Designing a nanobody against a resolvase domain

The target was the N-terminal domain of a resolvase from Anaerobium acetethylicum. The site combined a helical face bearing acidic and leucine side chains with a neighboring strand and nearby loops.

Target sequence: MEEHVRICIYVRSNDRSSKLDTRLEELLEFAKQHSLKVTKCIVEIDEAGDISREGIKQLLRGLCDGEYEMILITSIDTITKCGKEIHSFLETVERYGKSLYSVGDGKKLTINSYSIS

Starting nanobody: QVQLQESGGGLVQAGGSLRLSCAASEHLSSKYVMGWFRQAPGKEREFVAAILWKDGSAYYADSVKGRFTISRDNAKRTQYLQMSSLKPEDTAVYYCAAQLGDEDIDNLDLYPYWGQGTQVTVSS

Backbone model:
Amino acid sequence: MEEHVRICIYVRSNDRSSKLDTRLEELLEFAKQHSLKVTKCIVEIDEAGDISREGIKQLLRGLCDGEYEMILITSIDTITKCGKEIHSFLETVERYGKSLYSVGDGKKLTINSYSIS
Amino acid sequence: QVQLQESGGGLVQAGGSLRLSCAASEHLSSKYVMGWFRQAPGKEREFVAAILWKDGSAYYADSVKGRFTISRDNAKRTQYLQMSSLKPEDTAVYYCAAQLGDEDIDNLDLYPYWGQGTQVTVSS
């Protein structure tokens, strides 16, 4: 029975730059090094960063449905730069009983560990 | 990031052949795996074939093995799907896809990059 944590990798960029591939490769390598089972990869080009965007809906739907237990991102800015939206997003992840991991911060992000300034 | 554009779809008689092409944009590194998936009406999207960009190693779904051949032209950043001995059950929209991992190459959820799709219709 495989017991690796199942994850979705989520990457967002403002444009179609080569930075997207670099970020995706970094997250894939992190998952391999930490024995995480990647079950889905979502890449989104979105300049506005509104958390109601299609990529976020898809990400949260899969999380809610149990397709994966953890979301892997480079940093919270990948999700949004708006502090109110960050809090709302983290609240939703915690309500589903799931987790969000930031490679850039080297830790799981939770409402208690994240201050809104 | 890679952008994918399919071409070559169309209508063909059973037993016929078609060649699909998928052109990738610039910057296609050796780490890419390129694939084809298809979706028949009312069915889920399914794996057809994949090719590792680094060395051209090819993989096929059992349903097309021996009839379809995937290949690449590295200089043109284009992959091809040569379909032969076509059957009506091959009728579907065919999608080009790409990913940067080489595990579970038949799992569509691991492919973040997709083309728009090209229709293949095989009449009896």

Residues are numbered sequentially along each chain, not by an antibody scheme. All structures and binding outcomes were computed, and none was tested experimentally. Each variant was built from, and compared with, the best design so far, called the incumbent.

The first variant changed the binder's Leu100, in CDR3, to Val. The leucine had packed against target Asp21, Leu24 and Glu25 on the helix. Once this mutation was made, the predicted interaction was severely undermined. No reliable pose emerged, perhaps because valine, one carbon smaller, could not fill the space against the helix.

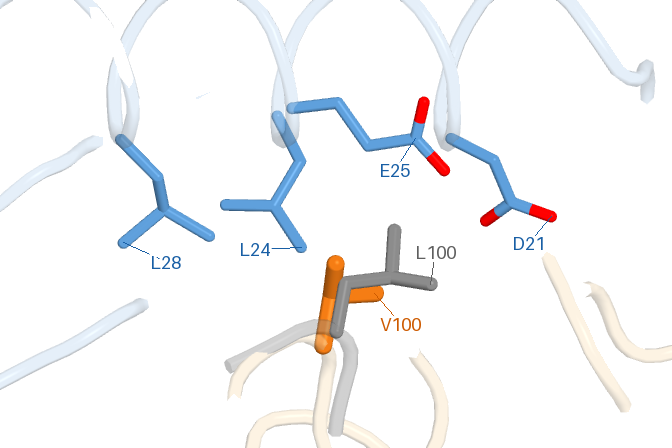
Leu100 to Val beside target Asp21, Leu24, Glu25 and Leu28, with the old side chain gray, the new one orange and target residues blue. In every panel, a dashed line is a polar contact in that particular model; the text follows the consensus of the predictions, so the two can differ.

In CDR1, Ser29, which grazed target Glu25, was changed to Asn. Against the target, this variant was predicted to perform on par with the incumbent. Asparagine formed a hydrogen bond to Glu25, but such bonds compete with water and may gain little. Serine stayed.

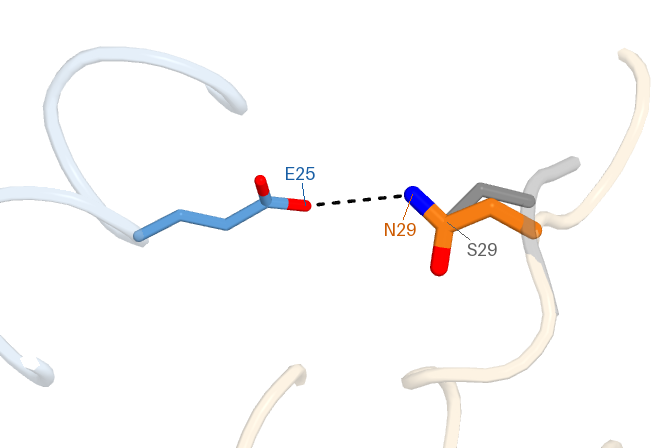
Ser29 to Asn beside target Glu25.

The next variant combined Tyr32 to Ile, Gly101 to Lys and Tyr113 to Leu. Both tyrosines had hydrogen-bonded to target Asp21, Tyr113 also lay against target Leu24 and Val43, and Gly101 brushed target Leu28. The modeled complex was likely much looser than the incumbent's. Its pose was uncertain. Removing two hydrogen-bond donors from Asp21 was a plausible cause, though the mutations could not be separated.

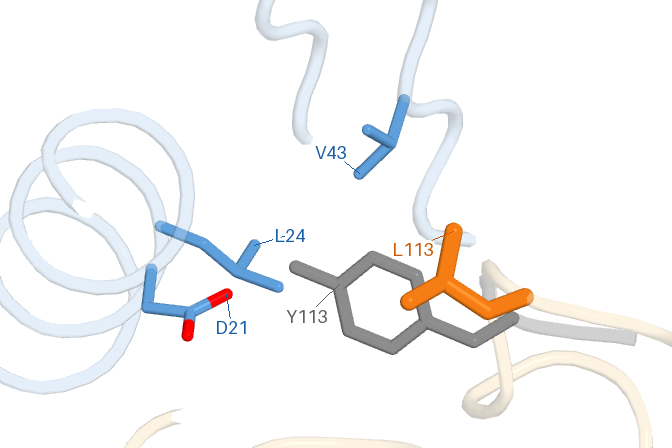
Tyr113 to Leu beside target Asp21, Leu24 and Val43.

Leu100, resting on target Asp21, Leu24 and Glu25, was then changed to Asp. Carrying this mutation, the binder was greatly impaired in predicted binding. It found no dependable pose, probably because a carboxylate would repel the two target acids and suit Leu24 poorly.

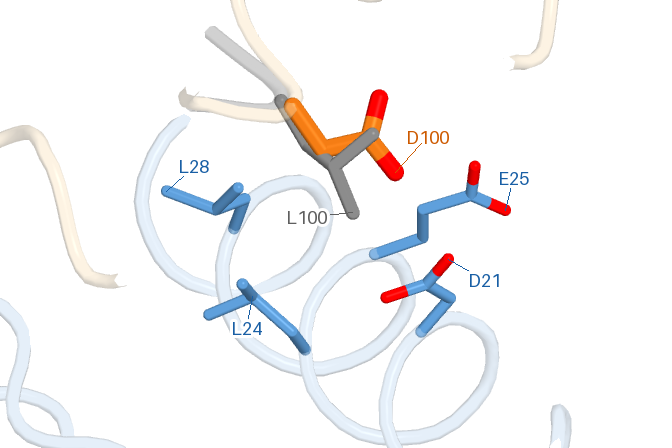
Leu100 to Asp, overlaid on the earlier pose, with target Asp21, Leu24, Glu25 and Leu28.

Val33 to Thr, Glu103 to Asp and Pro112 to Tyr came together. Only the proline had steady contacts, with Cys41 and Val43 on the target strand. In this mutant, predicted binding was diminished. The pose was unresolved; a bulky tyrosine may have crowded the strand, but it was not tested alone.

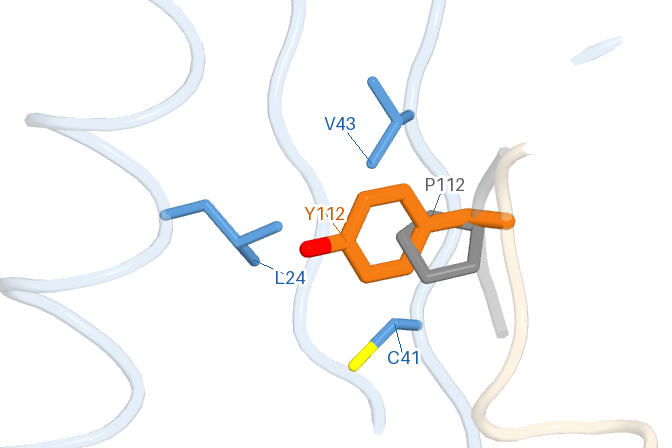
Pro112 to Tyr beside target Leu24, Cys41 and Val43.

Another variant changed the binder's Leu28 to Tyr, Gln99 to Arg and Leu100 to Ile. The first two had no lasting target contact, while Leu100 met target Asp21, Leu24 and Glu25. Once these mutations were made, the computed interaction was strengthened. Ile100 kept those partners and added target Leu28, whereas Tyr28 and Arg99 still made no steady contact. Binder Tyr32 gained packing on target Asp21, and Pro112 lost target Cys41. Broader nonpolar contact with the helix may have helped, though no single mutation could be credited. All three passed into the new incumbent.

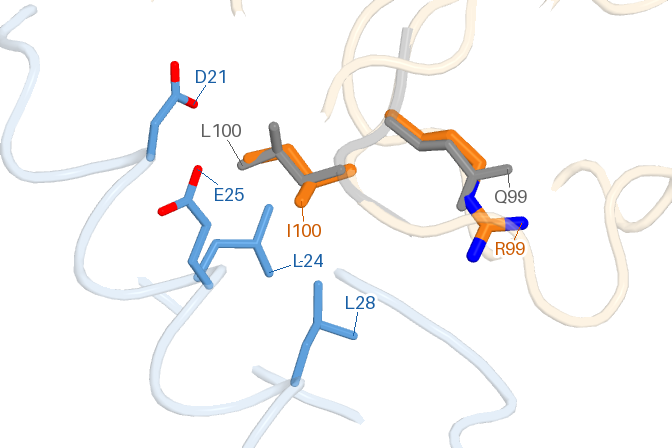
Leu100 to Ile and Gln99 to Arg, with target Asp21, Leu24, Glu25 and Leu28.

Next came Ser29 to Ala, Ile100 to Pro and Leu110 to Tyr. Ser29 had skimmed target Glu25, Ile100 covered the helix, and Leu110 lay against target Val38, Thr39 and Lys40. This variant was predicted to perform far worse than the incumbent. It had no trustworthy pose, possibly because two nonpolar contacts were reshaped at once.

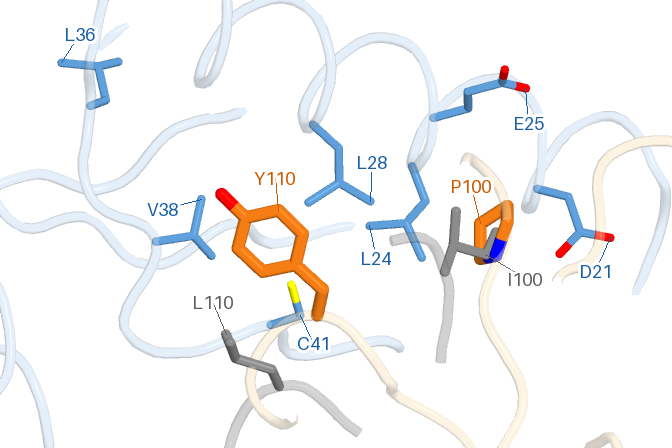
Ile100 to Pro and Leu110 to Tyr, with target Asp21, Leu24, Glu25, Leu28, Leu36, Val38 and Cys41.

Lys31 to Asn, Ile100 to Glu and Tyr113 to Phe followed. Lys31 had lightly touched target Glu25, Ile100 sat on the helix, and Tyr113 bonded to target Asp21 and packed on Val43. The resulting complex was predicted to be much looser than the incumbent's. No clear pose was found. Together the mutations removed a positive charge, added a negative one and deleted a hydroxyl, all probably unwelcome beside an acidic helix.

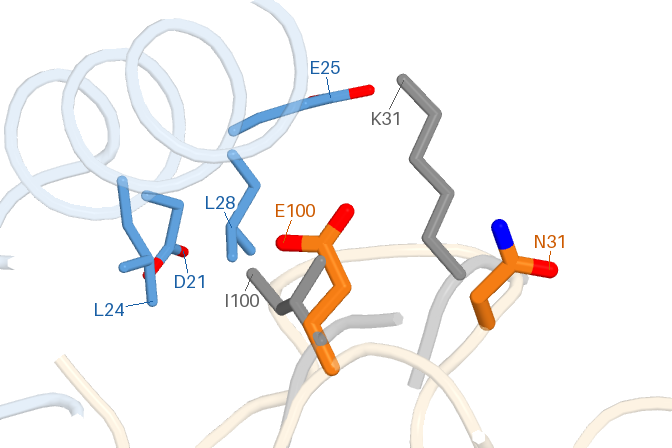
Ile100 to Glu and Lys31 to Asn, with target Asp21, Leu24, Glu25 and Leu28.

Asn107, a CDR3 residue in marginal contact with target Thr39, was changed to Thr. Carrying it, the binder was essentially unchanged in predicted binding. Threonine made no steady contact, suggesting that this position contributed little. Asparagine was retained.

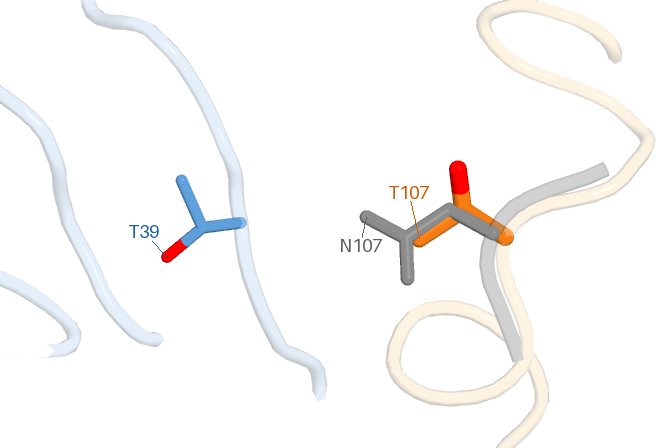
Asn107 to Thr beside target Thr39.

Ile100 to Val, Leu110 to Phe and Pro112 to Glu altered residues that packed, respectively, on the target helix, on target Val38 through Lys40, and on target Val43. In this mutant, predicted binding was sharply diminished. The model gave no firm pose. Valine at 100 had already been costly alone, so the other two mutations could not be judged.

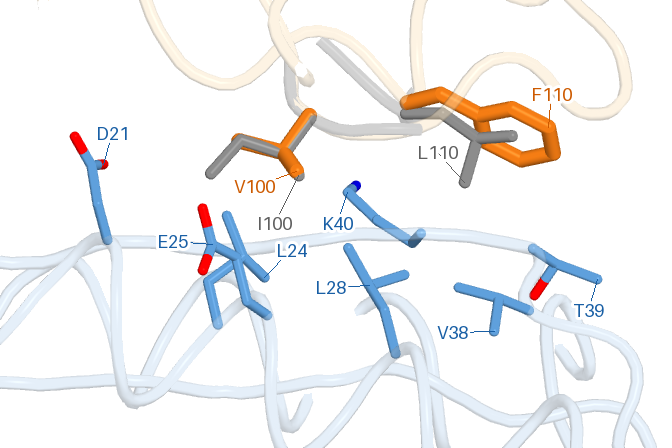
Leu110 to Phe and Ile100 to Val, overlaid on the earlier pose, with target Asp21, Leu24, Glu25, Leu28, Val38, Thr39 and Lys40.

Asp109 to Val, Leu110 to His and Pro112 to Tyr were then combined. Asp109 had packed on target Lys40, made a backbone-to-backbone hydrogen bond with target Cys41 and sat near the like-charged target Glu67. Leu110 and Pro112 lay along target Val38 to Lys40 and on Val43. Once these mutations were made, the predicted interaction was badly undermined. The binder could not be placed with confidence, perhaps because this stretch of CDR3 no longer fitted the strand.

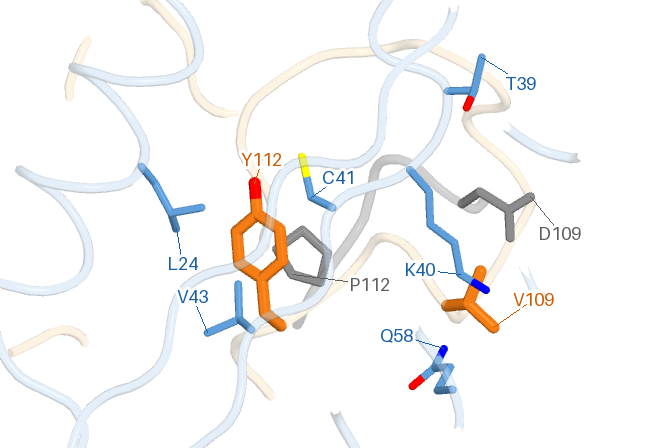
Pro112 to Tyr and Asp109 to Val, with target Leu24, Thr39, Lys40, Cys41, Val43 and Gln58.

The binder's Leu108, which had no steady target contact, was changed to Pro. This variant was predicted to perform about as well as the incumbent. Proline also stayed clear of the target, and the loop apparently tolerated its rigidity. Leucine remained.

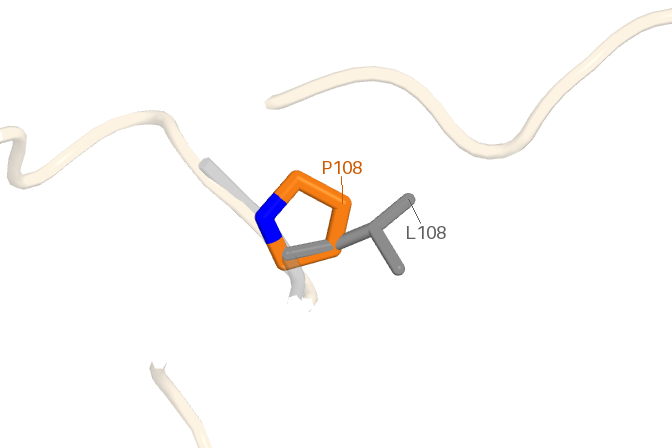
Leu108 to Pro, with no target residue near enough to draw.

Asp104 in CDR3, which formed a salt bridge with target Lys37, was changed to Tyr. The modeled complex was likely looser than the incumbent's. Tyrosine only grazed Lys37, and binder Ile100 lost its packing on target Leu24. Either loss might have contributed, and the mutation was dropped.

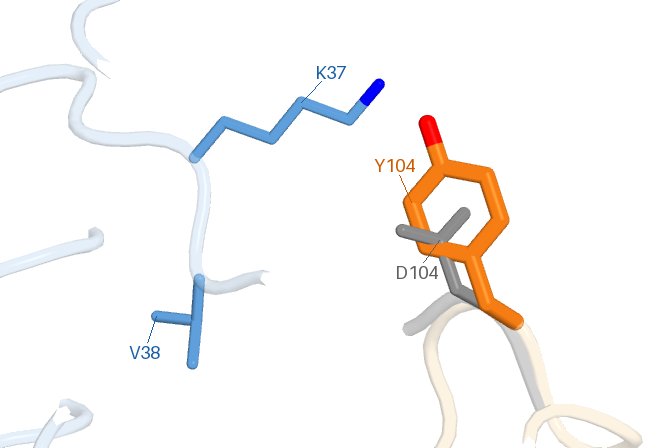
Asp104 to Tyr beside target Lys37 and Val38.

Tyr32 in CDR1, which hydrogen-bonded to and packed on target Asp21, was changed to Arg. Carrying this mutation, the binder was improved in predicted binding. Arginine made a salt bridge with Asp21, and the positive charge probably suited the acidic helix better than a neutral hydroxyl. Binder Ser29 gained hydrogen bonds to target Asp21 and Glu25, and Asp109 a salt bridge to target Lys40. Meanwhile, binder Gln1 and Gln3 stopped packing on target Arg16, and Asp104 lost its bridge to target Lys37. This variant became the incumbent.

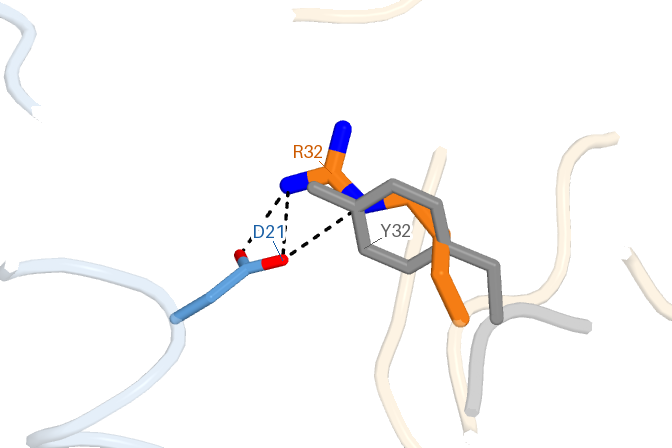
Tyr32 to Arg beside target Asp21.

Tyr113 in CDR3 was next changed to Asp. Its ring had packed on target Leu20, Leu24 and Val43, and it hydrogen-bonded to both the side chain and backbone of target Asp21. In this mutant, predicted binding was greatly diminished. Aspartate formed a salt bridge with target Arg16, and binder Asp104 regained target Lys37, while Asp109 lost its bridge to target Lys40. The new ion pairs apparently could not replace a ring that covered nonpolar surface while bonding to Asp21.

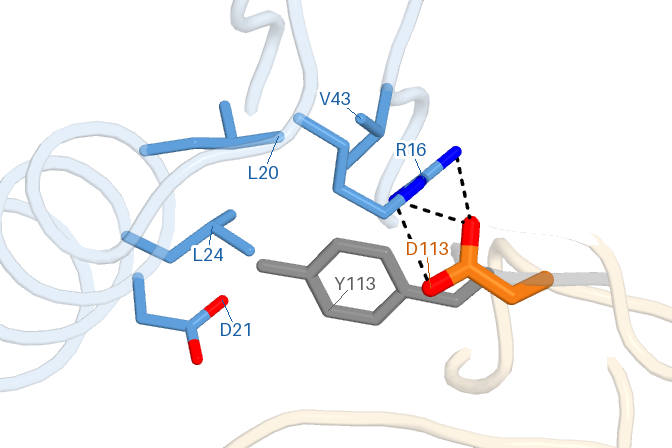
Tyr113 to Asp among target Arg16, Leu20, Asp21, Leu24 and Val43.

Ile100, packed against target Asp21, Leu24, Glu25 and Leu28, was changed to Asn. Once this mutation was made, the computed interaction was heavily undermined. Asparagine hydrogen-bonded to Asp21 and Glu25 but gave up the packing, and binder Ser29 and Tyr113 each lost a hydrogen bond to Asp21. Covering the target leucines seemed to matter more here than bonding to the acids.

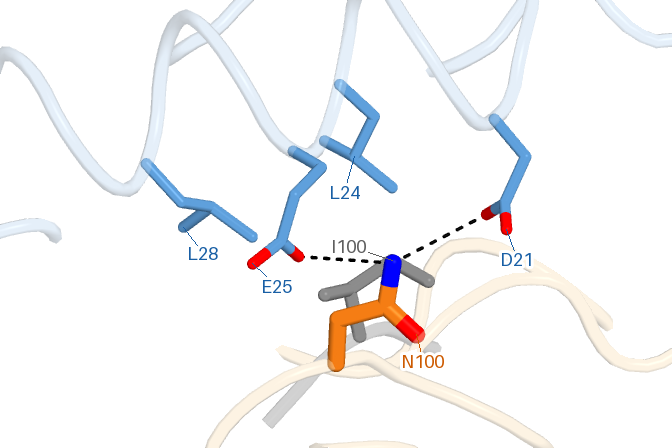
Ile100 to Asn beside target Asp21, Leu24, Glu25 and Leu28.

Asp104, which had no steady target contact in this incumbent, was changed to Glu. Against the target, the variant was predicted to perform better than the incumbent. Glutamate restored the salt bridge to target Lys37, probably because its extra methylene extended its reach. Binder Lys31 gained packing on target Glu25, while Tyr113 lost its bond to the backbone of target Asp21. The mutation was kept.

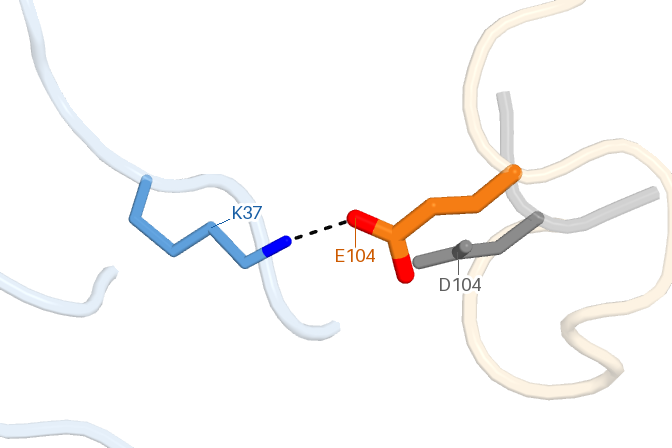
Asp104 to Glu beside target Lys37.

That variant was the best overall, with a confidently modeled interface and far better predicted binding than the start. It carried Leu28 to Tyr, Tyr32 to Arg, Gln99 to Arg, Leu100 to Ile and Asp104 to Glu.

Final nanobody: QVQLQESGGGLVQAGGSLRLSCAASEHYSSKRVMGWFRQAPGKEREFVAAILWKDGSAYYADSVKGRFTISRDNAKRTQYLQMSSLKPEDTAVYYCAARIGDEEIDNLDLYPYWGQGTQVTVSS

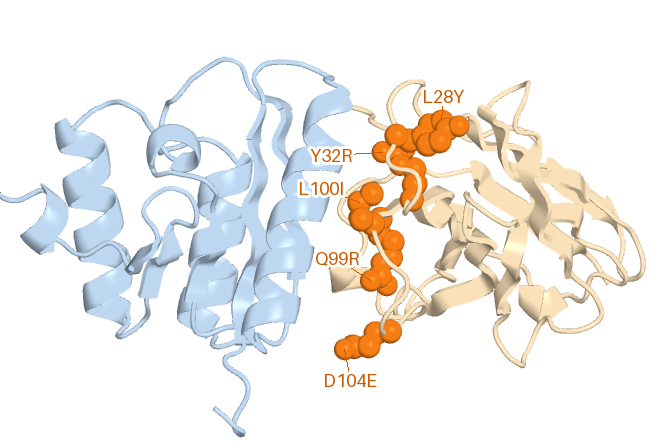
The final complex, with the target pale blue, the binder pale orange and side chains that differ from the start as orange spheres.

Along the target helix, the predictions favored a nonpolar side chain of isoleucine or leucine size at binder position 100, covering target Leu24 and ideally Leu28. They also favored tyrosine at 113, lying on target Leu24 and Val43 while bonding to Asp21. Target Asp21 and Glu25 were best met by positive charges and hydrogen-bond donors, above all binder Arg32, with Ser29 and Lys31 alongside.

Toward the strand, the preferred design offered acids, with binder Glu104 reaching target Lys37 and Asp109 pairing with target Lys40 and the backbone of Cys41. Binder Leu110 and Pro112 supplied packing, although they and Asp109 were only changed in combinations. Binder positions 107 and 108 each tolerated the one substitution tried. The predictions disfavored a smaller, polar or acidic residue at 100, aspartate at 113 and tyrosine at 104, and more generally the trade of nonpolar packing for new polar contacts.